Nanobody edits against a Bacteroidota VOC family protein

The target was a VOC family protein from Bacteroidota, possibly a single domain of it.

Target sequence: MKINYIACIMLVLTFSTVQAQDNYEKLTISIGVVVSDLETSLDFYTNIMGMEETGELDLDGSFGKVSGLTGGKPLLVKILKLKNSPDATELKLVSFGNEKTDMDNHIQDQNGMQYTTFFINSTENIIKRIRENNIKFLGDTPIQLPDGRNFILIQDPDGVFIEIIGH

Starting nanobody: EVQLVESGGGQVETGGSLRLSCQASGSIFSLYSMAWFRQRPGKEREFVATILPRTGKITYGSSVKGRFTISRDNAKSTVYLQMNSLKPEDTAVYYCYAKDWFGDSWGQGTQVTVSS

The site centered on the target's acidic strand from E53 to L59, beside hydrophobic residues including F63, L75 and V77 and the charged E90 and K92. Numbering is sequential along each chain, including the nanobody. All structures and binding outcomes here are computer predictions, and none was measured. Each variant was built on, and compared with, the best design so far, called the template.

1. T55S, in CDR2, was predicted to strengthen binding. Threonine had packed against target E56 and hydrogen bonded to it through both backbone and side chain. Serine kept the hydrogen bonds without the packing, suggesting that the hydroxyl mattered and the methyl was dispensable. This variant became the template.

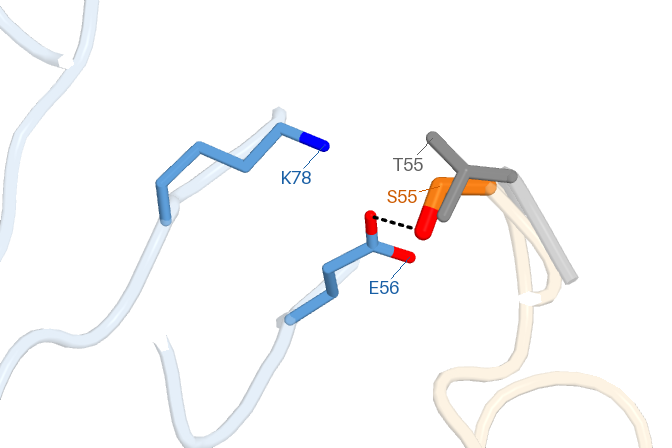
T55S near target E56 and K78, with the old side chain gray, the new one orange and target residues blue. Only one of the repeated predictions is pictured each time, with dashes for its possible hydrogen bonds; the text counts only contacts that most of the models share.

2. L52F/R54Q/W101D was predicted to diminish binding sharply and was dropped. No reliable pose emerged. In CDR2, L52 had rested on target E53, G55 and E56, while R54 formed a salt bridge with target D58. In CDR3, W101 had covered the target's hydrophobic patch of L57, L59, F63, L69, L75 and V77. Aspartate would suit that patch poorly, but the individual effects could not be separated.

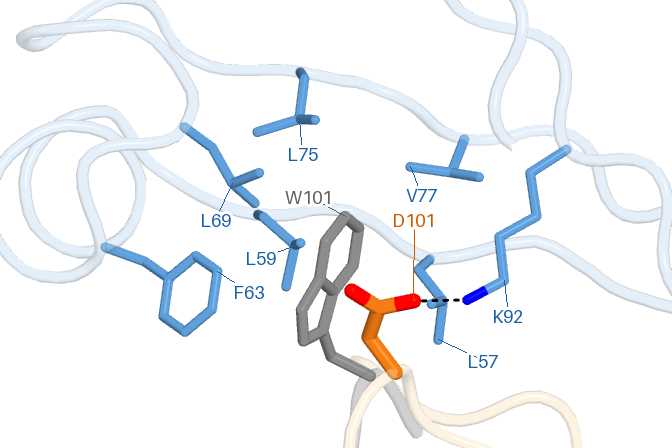
W101D beside target L57, L59, F63, L69, L75 and V77.

3. With L52V, predicted binding was greatly reduced, and the template stayed. The complex could not be modelled with confidence. Valine is shorter than leucine and branches closer to the backbone, so it may have fitted poorly against target E53, G55 and E56.

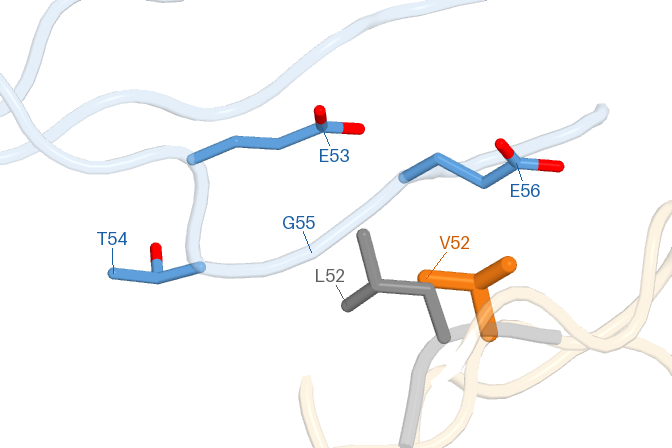
L52V beside target E53, T54, G55 and E56.

4. L52I was expected to hurt badly and was discarded. Again there was no dependable pose. Isoleucine matches leucine in size but shares valine's beta branch, which suggested that shape mattered against this strand and hydrophobicity alone was insufficient.

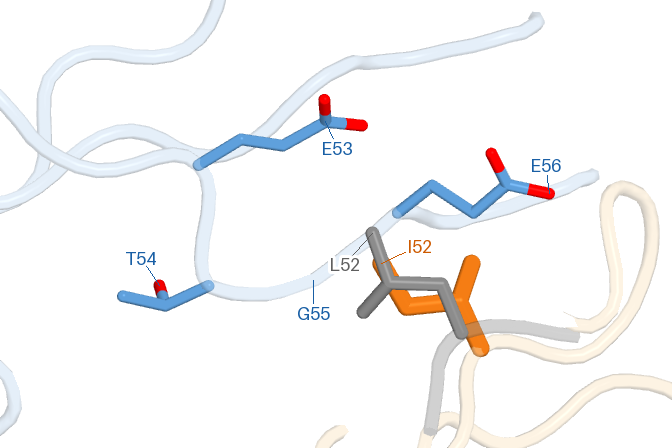
L52I beside target E53, T54, G55 and E56.

5. T59F, in CDR2, left predicted binding essentially unchanged and was not kept. Threonine had made no consistent target contact, whereas phenylalanine reached target E53. An aromatic ring against an acidic side chain apparently offered little.

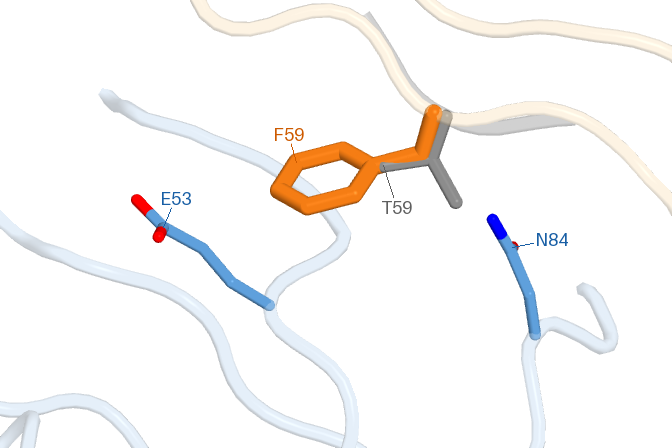
T59F near target E53 and N84.

6. K99R, in CDR3, was predicted to boost binding greatly and gave the new template. Lysine had packed on target I79 and formed a salt bridge with E90, close to the like charges of target K26 and K92. Arginine kept the I79 and E90 contacts, added target L57 and avoided K26, though K92 remained near. Its broad, flat tip plausibly suited this mixed charged and hydrophobic surface. Binder W101 also exchanged target F63 for D58, and binder D104 no longer sat near the like-charged E90.

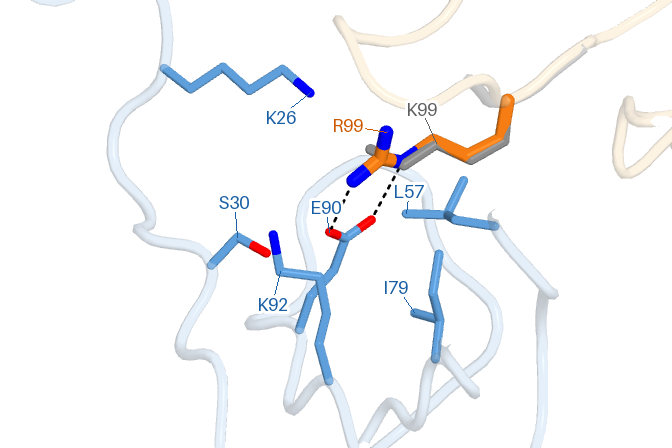
K99R among target K26, L57, I79, E90 and K92.

7. L52F alone was predicted to weaken binding, so leucine stayed. The ring retained leucine's contacts and added target T54, but binder W101 lost its packing on target D58. The extra bulk may have disturbed the fit elsewhere.

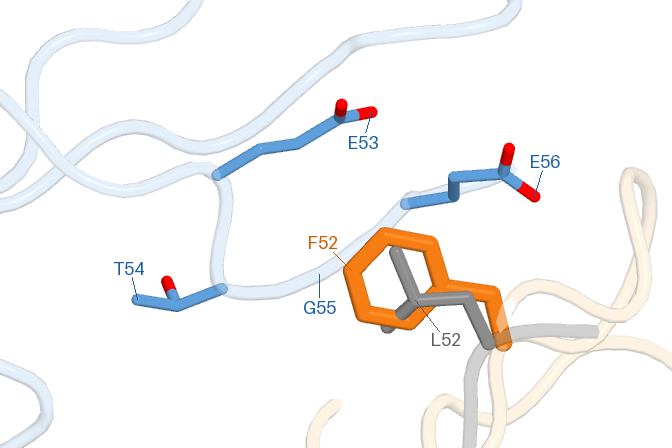
L52F beside target E53, T54, G55 and E56.

8. For L52P/R54F/R99Y, predicted binding was severely reduced, and the variant was set aside. It yielded no trustworthy pose. The edits removed the arginines that had paired with target D58 and E90 and put a rigid proline where leucine had met the strand. Any of these could have contributed.

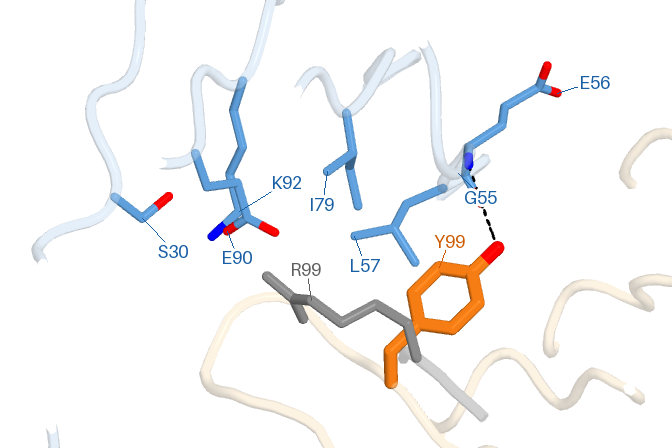
R99Y among target L57, I79, E90 and K92.

9. P53T, in CDR2, was expected to hurt and was not adopted. Proline had packed on target E56, while threonine found no lasting contact. Binder F29 picked up target L59 and F63, and binder Y32 reached G55. However, binder S33 lost its hydrogen bond to the E56 backbone, and binder L31 and L52 lost packing on D58 and E56, respectively. Proline probably helped hold the loops in place in this template.

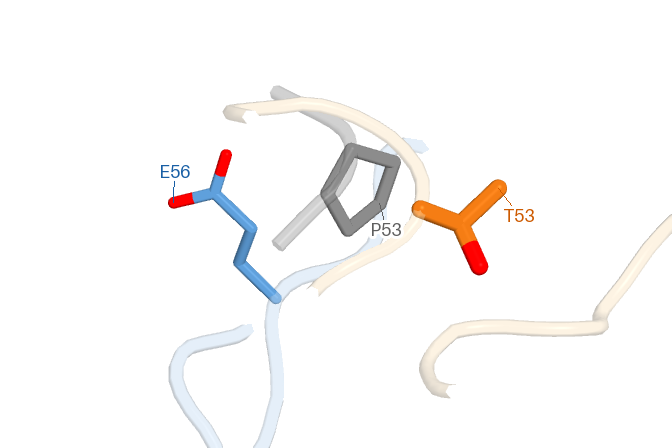
P53T beside target E56.

10. L31W, in CDR1, was predicted to diminish binding, leaving the template as it was. Leucine had packed on target D58, but tryptophan only grazed E56, D58 and D60. The large ring seemed to find no seat on this acidic surface.

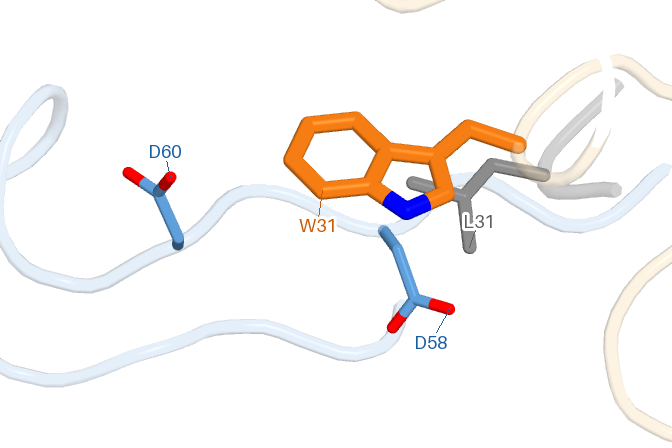
L31W near target D58 and D60.

11. S33Q, also in CDR1, was predicted to weaken binding substantially and was dropped. Serine had hydrogen bonded to the backbone of target E56, whereas the longer glutamine bonded to that of T54. The pose shifted, and binder L31, L52 and P53 lost packing on target D58, E53 and E56, respectively. Glutamine's reach may have pushed the nanobody out of register here.

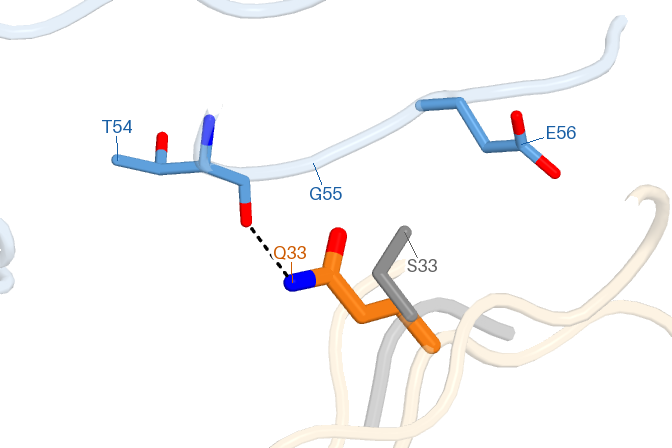
S33Q beside target T54, G55 and E56.

12. With L31R/S33Q/P53T, predicted binding was about unchanged, and the template was retained. R31 replaced leucine's packing on target D58 with a salt bridge to D60. Q33 packed on target G55, and both Q33 and T53 hydrogen bonded to the E56 backbone, while binder R99 lost target I79. Two edits that had each hurt predicted binding alone were thus tolerated in this combination, perhaps because the link to E56 survived.

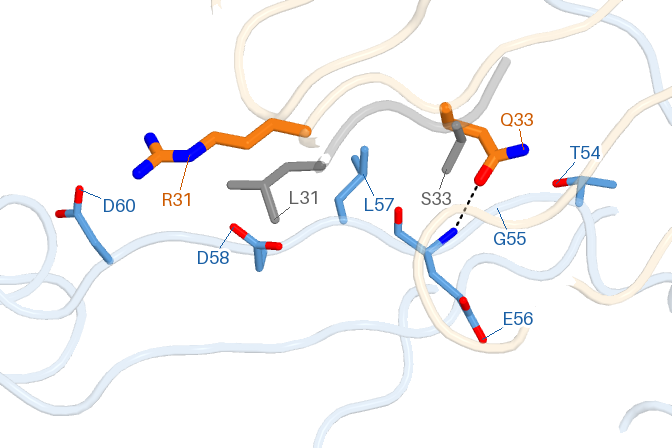
S33Q and L31R along target T54, G55, E56, D58 and D60.

13. S33A was expected to hurt considerably and was not carried forward. Alanine merely brushed target T54, G55 and E56. Since it amounts to serine without the hydroxyl, the lost hydrogen bond to the E56 backbone was the likely cause.

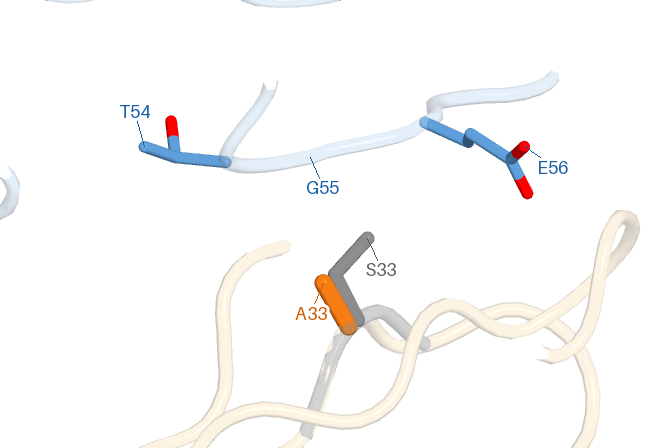
S33A beside target T54, G55 and E56.

14. For S33N/L52F/Y97W, predicted binding was improved, making this the template. N33 preserved the hydrogen bond to the target E56 backbone and added packing on G55. F52 extended leucine's coverage to target T54. In CDR3, position 97 stayed peripheral, trading a faint contact with target K81 for one with P86. L52F had been unfavorable alone, so its partners probably compensated or changed its fit, but no single edit could be credited.

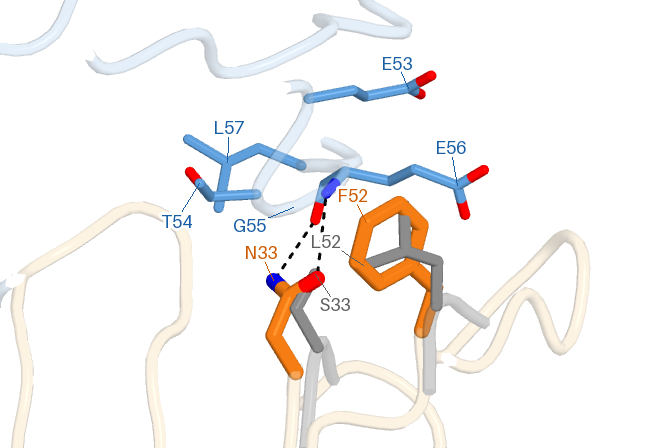
L52F and S33N along target E53, T54, G55, E56 and L57.

15. R99G was predicted to diminish binding markedly, and arginine stayed. Glycine gave up the salt bridge with target E90 and kept only a trace of the L57 contact. Relief from the like charge of target K92, and new packing of binder R54 on target E56, apparently could not offset the missing side chain.

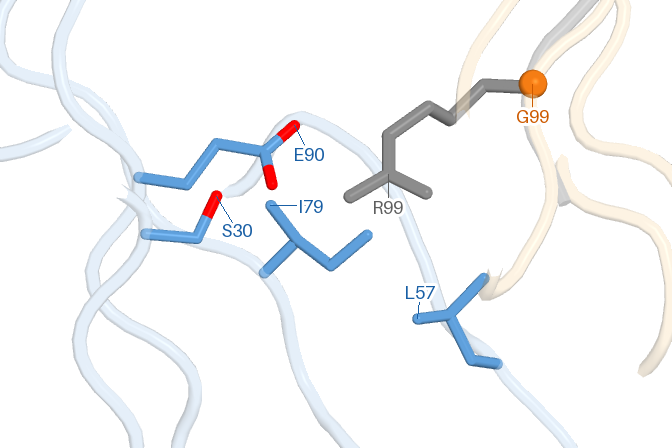
R99G near target L57, I79 and E90.

16. N33D/R54P/S55M was predicted to weaken binding greatly and was not kept. D33 maintained asparagine's contacts and added packing on target E56, but brought negative charge to an acidic strand. P54 lost arginine's salt bridge with target D58, its packing on L76 and its backbone hydrogen bond to E56. M55 lost serine's hydrogen bonds to E56. The lost CDR2 contacts were a plausible cause, though no edit was isolated.

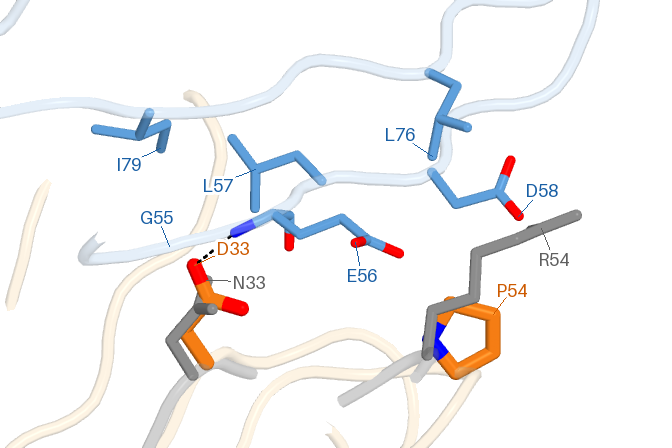
N33D and R54P near target G55, E56, D58 and L76.

The best design overall was variant 14, carrying S33N/L52F/T55S/Y97W/K99R. Its interface was modelled confidently, and its predicted binding was greatly improved over the start.

Final nanobody: EVQLVESGGGQVETGGSLRLSCQASGSIFSLYNMAWFRQRPGKEREFVATIFPRSGKITYGSSVKGRFTISRDNAKSTVYLQMNSLKPEDTAVYYCWARDWFGDSWGQGTQVTVSS

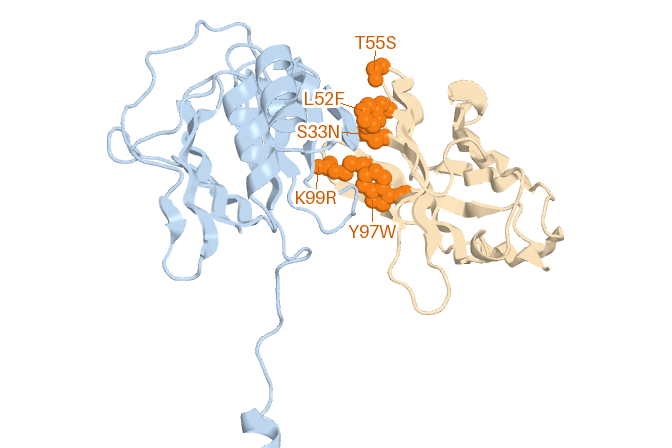
The final complex, with the target pale blue, the nanobody pale orange and side chains that differ from the start as orange spheres.

Against this target, the predictions favored a binder that hydrogen bonded to E56 and answered the surrounding acids with positive charge. That meant a short polar side chain at binder position 33, serine or asparagine, reaching the E56 backbone, and serine at 55. Arginine at 99, packing on target L57 and pairing with E90, gave the largest predicted gain from one edit. At 52, leucine suited the strand, with phenylalanine favored only alongside S33N/Y97W.

Other contacts in the final model were never tested singly. Binder R54, K57 and D104 formed salt bridges with target D58, E53 and K26, respectively. Binder W101 covered the hydrophobic patch, F102 met target F63, and framework F37, F47 and W106 lay against the target's N84 and P86.

The predictions argued against beta-branched residues at binder position 52, alanine at 33, glycine at 99 and tryptophan at 31. They also disfavored S33Q or P53T made alone, and every combination tried that removed R54.